The target is lectin BRA-3-like from Mytilus, possibly a single domain of it.

Target sequence: MIPMIMMPMMSSVTSESSIAVAPIPVVSTPVLVTVPSTQAAVQTTTPCVPTNCPAGYRLLSDQTASPNCYLYSDTSQLRWSEALTACANTPGAYLWKPNDEKEADAVRSLFAFGTNVDIWIGANSPLHNGNYEYAVAGGALSLTNLPFGTLFADSTQEDCIEIEVNGMNTWEWDDESCDDTYRYICEVPRQTCP

Starting nanobody (VHH) binder, numbered sequentially like the target: QVKLEESGGGSVQAGGSLRLSCAASGHISRIKSMGWFRQVPGKEREGVARIKWRTGFAWYADSVRDRFTISQDNAKNTVYLQMNSLKLEDTAIYYCTLTYYDADDPGLDEEVWGQGTQVTVSS

In silico complex, binder last:
């Protein structure tokens, strides 16, 4: 159930799973509606320290593009399902979900990978029916309404999605056989300061 | 050395038809796709049509959809572009493209471009 593991980790950006339903202690409140002297008794909170990236993961140079941590497989090329599993071995991590061109450009800049390098991303068609979805969020990926870039070719026969920068320096999306071996990028959310 | 042999260009009146062909030869490990880009001098190249070799699925630019048809002959490593209902704005140099998987690094695509074939549409 590898996709299931990834879903809970995506939702924990600002929350802890230990934030269980707070047991409500019986509030023995004195009645007090009083003269409100609301001194802000609250201390200035210590500035939040964002979590560090897991081992092997790096921050983007342009933090306005994404606060997340990224890992590029570099020389390792895996089948799509193996890449998904490899990312999931890091708690909270998943195959990259590219959200927009600014993020994708920043990721490419960080790892300096060249043109025509095929990279697995975290989208597939698990029902083998040409309907694609992201593994981490379960949301749809529409090949006719891409978040950025261009489509390599219309297809309903191949189930896994890769991305590359083509020779024209444009992001290009393609469905491919999940048994092909490609490089991949893992992504993990980082707790950022509120 | 991988080569592309293009043919079929020329001049035609608006509303007419042309058929381009492009044959790939040489040591090719596995073809990913073949297709065409076009370029009007002074402008950027734009994709016209592409066919995925394994599946036969095609992509078309919106400007040519329903007028152009791309097809493949897998046995000859050859791709064809049937261009119907040609318009003045279809005048361009058409470049055949081949993308194939590198024999030593399958996650790296090799690209080959033809020398270009002029298509001229006149009124």
């Amino acid at each position: 159930m590898i996709p299931m593991i990834m879903m809970p980790m995506m939702s924990s950006v600002t929350s802890e799973s230990s934030i269980a339903v707070a047991p409500i202690p019986v509030v023995s409140t004195p009645v007090l509606v009083t003269v409100p002297s609301t001194q802000a008794a609250v201390q200035t909170t210590t500035p939040c320290v964002p979590t560090n990236c897991p081992a092997g993961y790096r921050l983007l140079s342009d933090q306005t593009a994404s606060p997340n941590c990224y890992l590029y497989s570099d020389t390792s090329q895996l089948r799509w399902s193996e890449a998904l599993t490899a990312c999931a071995n890091t708690p909270g991590a998943y195959l990259w979900k590219p959200n927009d061109e600014k993020e994708a450009d920043a990721v490419r800049s960080l790892f300096a990978f060249g043109t025509n390098v095929d990279i697995w991303i975290g989208a597939n068609s698990p029902l083998h029916n040409g309907n694609y979805e992201y593994a981490v969020a379960g949301g749809a990926l529409s090949l006719t309404n891409l978040p950025f870039g261009t489509l390599f070719a219309d297809s309903t026969q191949e189930d896994c999605i890769e991305i590359e920068v083509n020779g024209m320096n444009t992001w290009e999306w393609d469905d491919e056989s999940c048994d092909d071996t490609y490089r991949y990028i893992c992504e993990v959310p980082r707790q950022t300061c509120p | 050395q991988v080569k592309l042999e293009e043919s079929g260009g020329g001049s035609v009146q608006a509303g007419g038809s042309l058929r381009l062909s492009c044959a790939a030869s040489g040591h090719i490990s596995r073809i990913k796709s073949m297709g065409w880009f076009r370029q009007v001098p002074g402008k950027e190249r734009e994709g016209v049509a592409r066919i995925k070799w394994r599946t036969g699925f095609a992509w078309y630019a919106d400007s040519v959809r329903d007028r152009f048809t791309i097809s493949q002959d897998n046995a000859k490593n050859t791709v064809y572009l049937q261009m119907n209902s040609l318009k003045l704005e279809d005048t361009a140099i058409y470049y055949c493209t081949l993308t194939y998987y590198d024999a030593d690094d399958p996650g790296l695509d090799e690209e080959v471009w033809g020398q270009g074939t002029q298509v001229t549409v006149s009124s």

Every structure and outcome here is a computed prediction, not a laboratory measurement.

## Design 1: Ala58Thr

For the Ala58Thr variant, the predicted strength of binding stays about the same as in the starting design, which is kept. In CDR2, Ala58 only grazes target Asp154, whereas Thr58 forms a backbone-to-backbone hydrogen bond with it. That bond does not use the new side chain and brings no clear gain.

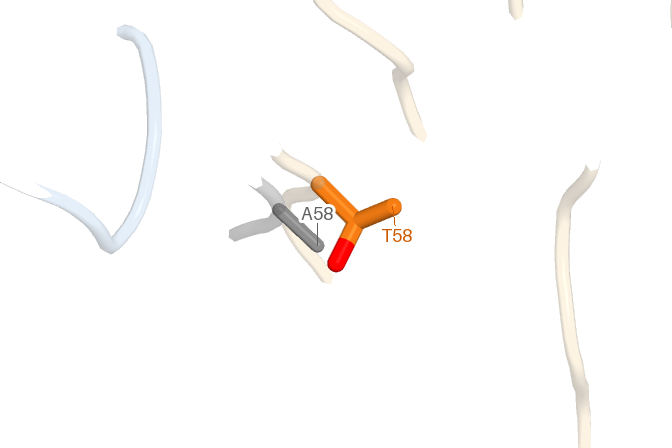
Ala58Thr is shown with the old side chain in gray and the new one in orange; target residues, blue in the close-ups, are too distant to be drawn here. Each close-up shows one of several predicted models, with close polar atoms joined by dashes; a bond that most other predictions lack is treated as absent in the text.

## Design 2: Thr55Ser, Trp59Tyr, Tyr101Trp

For predicted binding, Thr55Ser, Trp59Tyr and Tyr101Trp together are very harmful, and the starting design stays. In that design, Thr55 in CDR2 rests against target Glu158, Trp59 skims the target's 151–154 loop, and Tyr101 in CDR3 both touches and hydrogen-bonds to target Tyr182. The variant cannot be placed reliably on the target. Losing the tyrosine hydroxyl may matter, but the mutations cannot be separated.

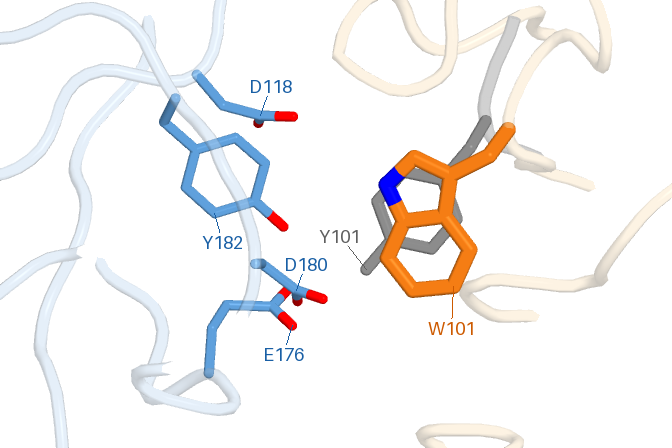
Tyr101Trp is overlaid on the earlier design's pose, near target Asp118, Glu176, Asp180 and Tyr182.

## Design 3: Lys52Arg, Pro106Asn, Asp109Leu

Lys52Arg, Pro106Asn and Asp109Leu, placed in the best design so far, seem strongly unfavorable to predicted binding and are dropped. Lys52 in CDR2 normally forms salt bridges with target Glu158, Asp174 and Asp175. In CDR3, Pro106 makes only glancing contact, and Asp109 lies against target Asn116. No dependable binding arrangement emerges for the variant. Arginine keeps the charge at 52 but may fit less well, and losing proline may loosen CDR3.

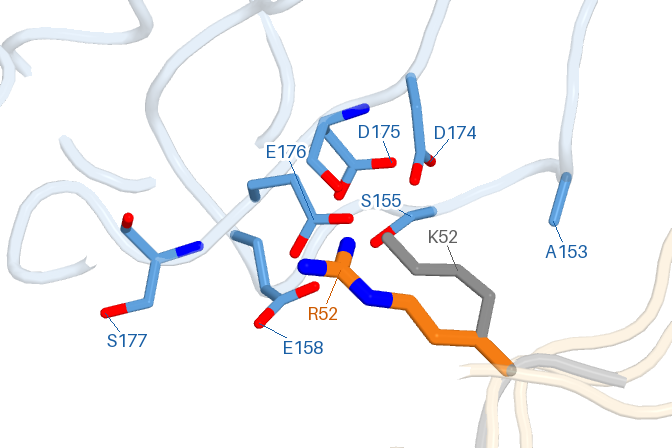
Lys52Arg is overlaid on the earlier design's pose, near target Glu158, Asp174, Asp175 and Glu176.

## Design 4: Gly107Ser, Leu108Thr, Asp109His

Under Gly107Ser, Leu108Thr and Asp109His, the interface is predicted to become stronger, and this becomes the best design so far. Asp109 sat near the like charges of target Asp118 and Glu164. His109 hydrogen-bonds to both and keeps the backbone bond to target Asn116.

Ser107 retains glycine's backbone bonds, fits against target Gln77, Tyr182 and Arg183, and adds hydrogen bonds to the backbone of Asp118 and Arg183. Thr108 largely gives up leucine's contact with Asn116. Relief of charge repulsion and a closer CDR3 fit plausibly share the credit.

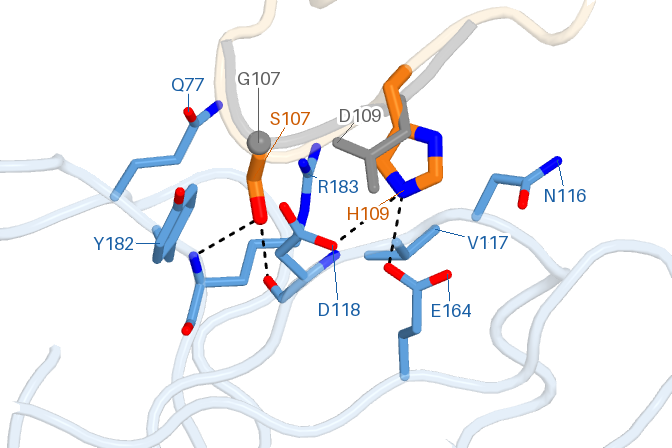
Gly107Ser and Asp109His are shown with target Gln77, Asn116, Asp118, Glu164, Tyr182 and Arg183.

## Design 5: Thr55Ile, Asp105Phe, Glu111Met

The predicted interaction between the target and the Thr55Ile, Asp105Phe, Glu111Met variant suffers greatly, so Design 4 is kept. Ile55 touches target Gln157 and Glu158 as threonine did, and Met111 loses only marginal contacts. The clearest change is in CDR3, where Asp105 hydrogen-bonded to target Gln77 and formed a salt bridge with target Arg183. Phenylalanine can do neither, making it the likeliest cause, though it is not tested alone.

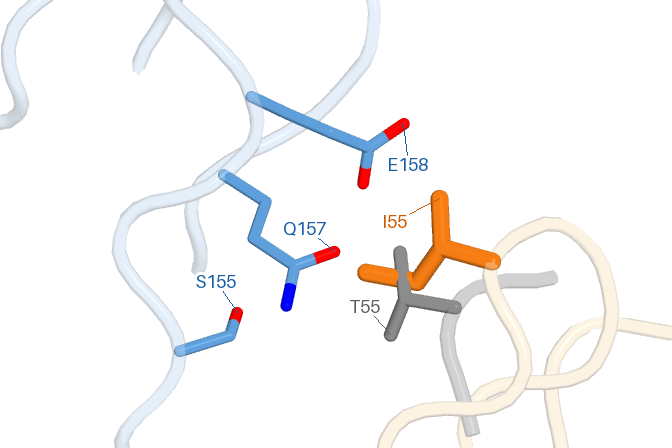
Thr55Ile is shown with target Ser155, Gln157 and Glu158.

## Design 6: Ser107Ala

For the Ser107Ala variant, the predicted strength of binding shrinks, and Design 4 remains ahead. Alanine still lies against target Gln77 and Tyr182 and keeps its backbone bond with Asp118. It loses the backbone bond to Gln77, the contact with Arg183 and serine's side-chain hydrogen bonds. The hydroxyl therefore appears useful in this setting.

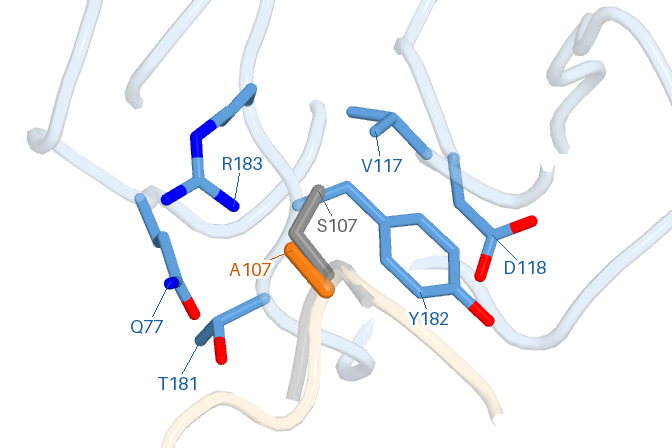
Ser107Ala is shown with target Gln77, Asp118, Tyr182 and Arg183.

## Design 7: Ser33Tyr

For predicted binding, Ser33Tyr is harmful and is not retained. In CDR1, Tyr33 keeps serine's contact with target Phe152 and adds a hydrogen bond to target Asp174. However, the binder's neighboring Lys32 loses its salt bridge with Asp174. The bulky ring may be trading a charged interaction for a less valuable neutral one.

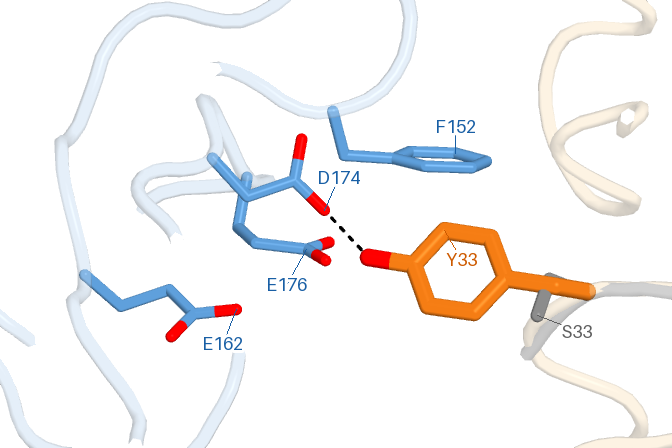
Ser33Tyr is shown with target Phe152, Glu162, Asp174 and Glu176.

## Design 8: Asp102Leu, Ser107Ala

Asp102Leu and Ser107Ala, placed in Design 4, seem favorable to predicted binding, and both are carried forward. Because Ser107Ala alone was unfavorable, the gain points to Asp102Leu. Yet neither aspartate nor leucine at this CDR3 position holds a lasting target contact. The effect is presumably indirect, perhaps through loop shape or reduced negative charge near an acidic surface.

Ala107 now keeps the backbone bond to target Gln77. The binder's Arg30 and Trp59 gain hydrogen bonds to target Tyr182 and Asp154, respectively, while its Arg50 loses a salt bridge with target Glu172.

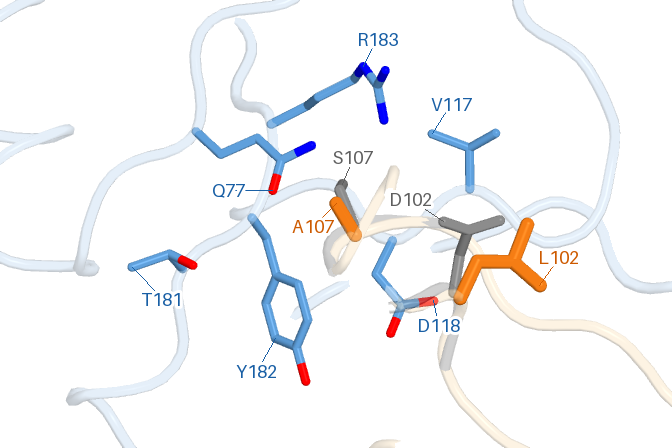
Ser107Ala and Asp102Leu are shown with target Gln77, Asp118, Tyr182 and Arg183.

## Design 9: Arg30Leu, Lys32Asn

Under Arg30Leu and Lys32Asn, the interface is predicted to become much weaker, leaving Design 8 in place. In CDR1, Arg30 formed a salt bridge with target Asp180 and a hydrogen bond with Tyr182, while Lys32 paired with target Glu162, Asp174 and Glu176. Leu30 has no stable contact, and Asn32 merely brushes target Phe152. New salt bridges from the binder's Arg50 and Lys52 apparently cannot offset the loss of positive charge here.

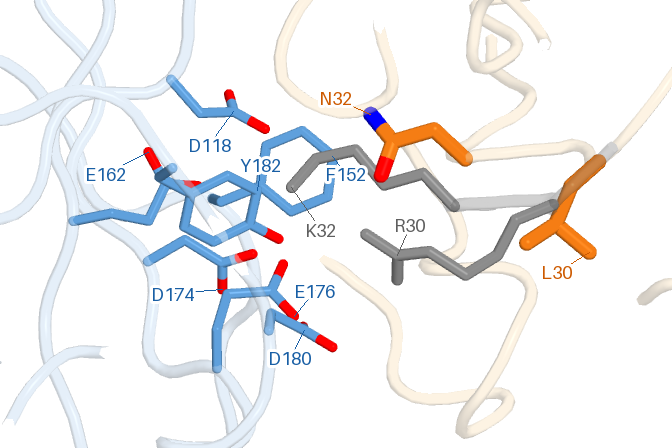
Lys32Asn and Arg30Leu are shown with target Phe152, Glu162, Asp174, Glu176, Asp180 and Tyr182.

## Design 10: Phe57Ala

The predicted interaction between the target and the Phe57Ala variant benefits, making it the best design so far. In CDR2, the phenyl ring lay against target Asp154, Ser155 and Gln157, a loop that alanine hardly reaches. The binder's Arg50 regains its salt bridge with target Glu172 and its hydrogen bond to the Phe152 backbone. Binder Thr55 gains contact with Gln157, although Trp59 loses its hydrogen bond to Asp154. Removing a large hydrophobic group from this polar loop may let CDR2 settle better.

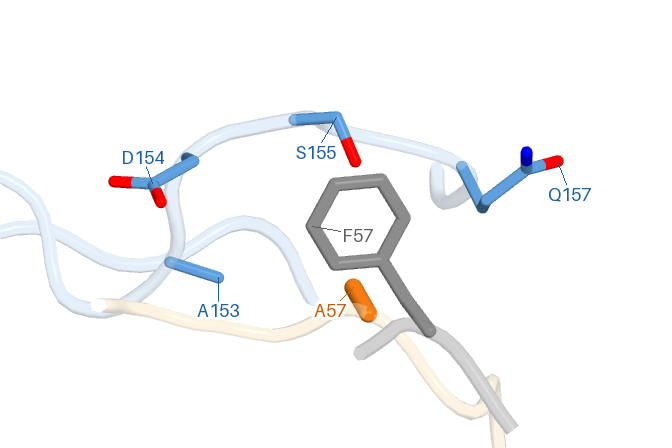
Phe57Ala is shown with target Ala153, Asp154, Ser155 and Gln157.

## Design 11: Ser33Thr, Arg50Asn, Asp105Glu

For the Ser33Thr, Arg50Asn, Asp105Glu variant, the predicted strength of binding falls sharply, and Design 10 stays. Before mutation, Ser33 and Arg50 both touch target Phe152, Arg50 pairs with target Glu172, and Asp105 pairs with target Arg183. The variant's position on the target is too uncertain to read contacts from. Arg50Asn is the most drastic change, removing both charge and reach, but either conservative mutation could also contribute.

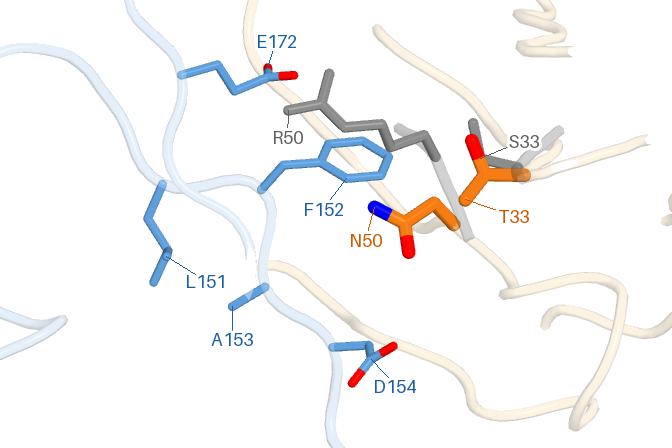
Arg50Asn and Ser33Thr are shown with target Leu151, Phe152, Ala153, Asp154 and Glu172.

## Design 12: Arg30Leu, Ser33Asn

For predicted binding, Arg30Leu with Ser33Asn is very harmful, and both are discarded. Leu30 again loses arginine's links to target Asp180 and Tyr182. Asn33 still touches target Phe152, but the binder's Lys32 loses its hold on Phe152 and Asp174. The Asp174 loss echoes Ser33Tyr and suggests that larger residues at 33 disturb Lys32, although neither mutation is isolated here.

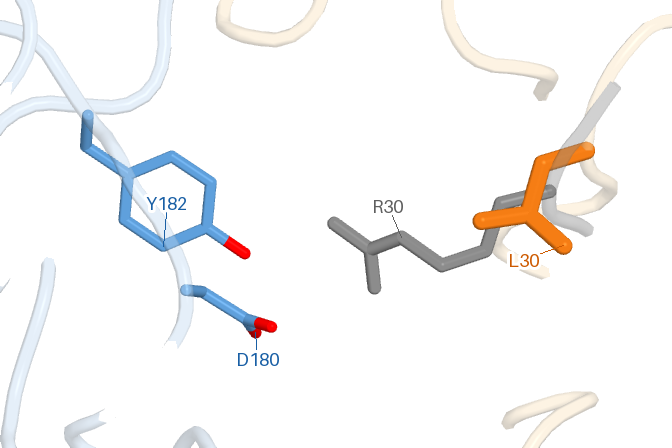
Arg30Leu is shown with target Asp180 and Tyr182.

## Design 13: Ala107Gln

Ala107Gln, placed in the best design so far, seems strongly unfavorable to predicted binding and is dropped. Glutamine keeps alanine's contacts with target Gln77 and Tyr182, reaches Arg183, and bonds to Gln77 through its side chain instead of its backbone. Meanwhile, the binder's Asp105 and Tyr101 lose hydrogen bonds to target Gln77 and Glu176, respectively. The site probably has room for alanine or serine, while a longer chain disturbs the rest of CDR3.

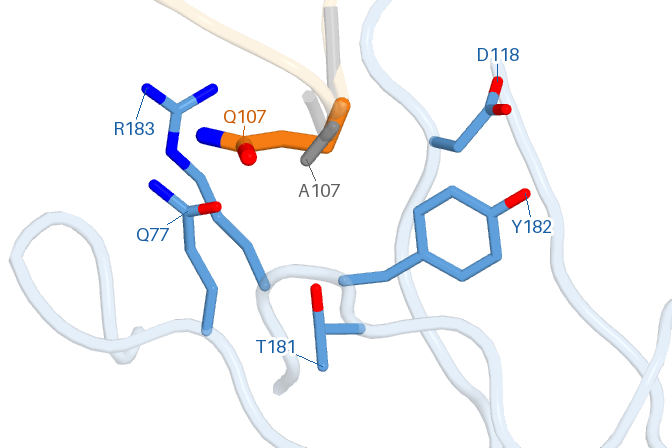
Ala107Gln is shown with target Gln77, Asp118, Thr181, Tyr182 and Arg183.

## Design 14: Ala57Phe, Ala58Thr, Ala107Ser

Under Ala57Phe, Ala58Thr and Ala107Ser, the interface is predicted to become weaker, so Design 10 is kept. Ser107 recovers its hydrogen bonds to the backbone of target Asp118 and Arg183. In CDR2, Phe57 meets target Ser155, but Thr58 lacks the backbone bond that Ala58 now makes with target Asp154. The binder's Trp59 and Tyr60 also lose contact with Asp154. Given the earlier results, the returning phenyl ring is the likeliest cause, though this combination cannot establish it.

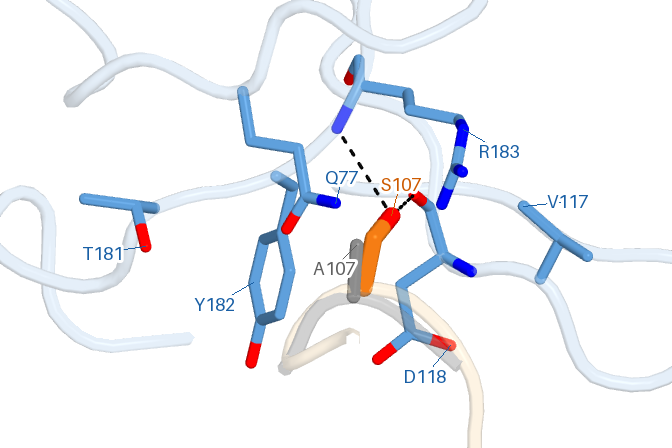
Ala107Ser is shown with target Gln77, Asp118, Tyr182 and Arg183.

## Design 15: Lys32Arg, Arg54Tyr

The predicted interaction between the target and the Lys32Arg, Arg54Tyr variant suffers greatly, and neither mutation is kept. Lys32 paired with target Asp118, Glu162, Asp174 and Glu176, whereas Arg32 turns to Glu164 and Glu172. In CDR2, Arg54 formed salt bridges with target Glu158, Glu176 and Asp180, while Tyr54 makes no persistent contact. One positive charge is thus redirected and the other removed, and either could explain the decline.

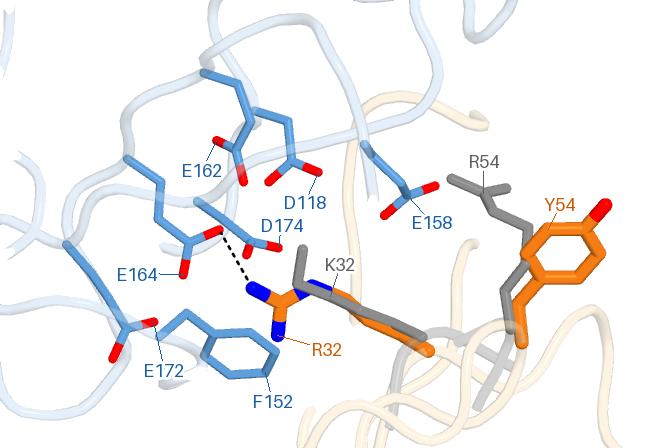
Lys32Arg and Arg54Tyr are shown with target Asp118, Phe152, Glu158, Glu162, Glu164, Glu172 and Asp174.

## The final design

Design 10 is the overall best, carrying Phe57Ala, Asp102Leu, Gly107Ala, Leu108Thr and Asp109His. Its interface is modelled with confidence, and its predicted binding is far better than that of the starting design.

Final sequence: QVKLEESGGGSVQAGGSLRLSCAASGHISRIKSMGWFRQVPGKEREGVARIKWRTGAAWYADSVRDRFTISQDNAKNTVYLQMNSLKLEDTAIYYCTLTYYLADDPATHEEVWGQGTQVTVSS

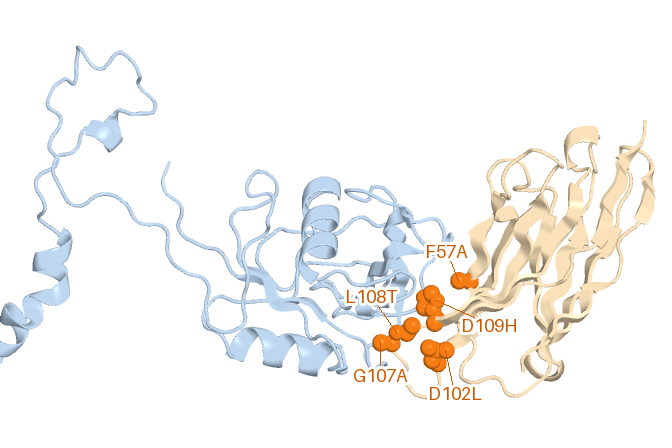
The whole final complex is shown with the target in pale blue, the binder in pale orange and the side chains that differ from the start as orange spheres.

## What the predictions favor

The predictions favor a binder that meets this largely acidic surface with well-placed positive charges. Binder Arg30, Lys32, Arg50, Lys52 and Arg54 engage the target's carboxylates, including Asp118, Glu158, Glu162, Glu172, Asp174 to Glu176, and Asp180. Every variant that changes one of them fares much worse, even with arginine replacing lysine, although each also carries other mutations.

Small side chains are favored at binder position 33, beside target Phe152, and at 57, where alanine leaves binder residues 58 to 60 free to meet target Asp154. Position 107 likewise suits alanine or serine, with serine ahead in the only direct comparison.

Elsewhere in CDR3, the best model uses Tyr101 against target Tyr182, Asp105 and Thr108 to engage target Arg183, and His109 to hydrogen-bond with target Asp118 and Glu164. Leucine is preferred to aspartate at 102 despite making no steady contact. The predictions argue against acidic residues facing the target's carboxylates, against giving up established salt bridges, and against added bulk at 33, 57 or 107, even when it creates a new contact.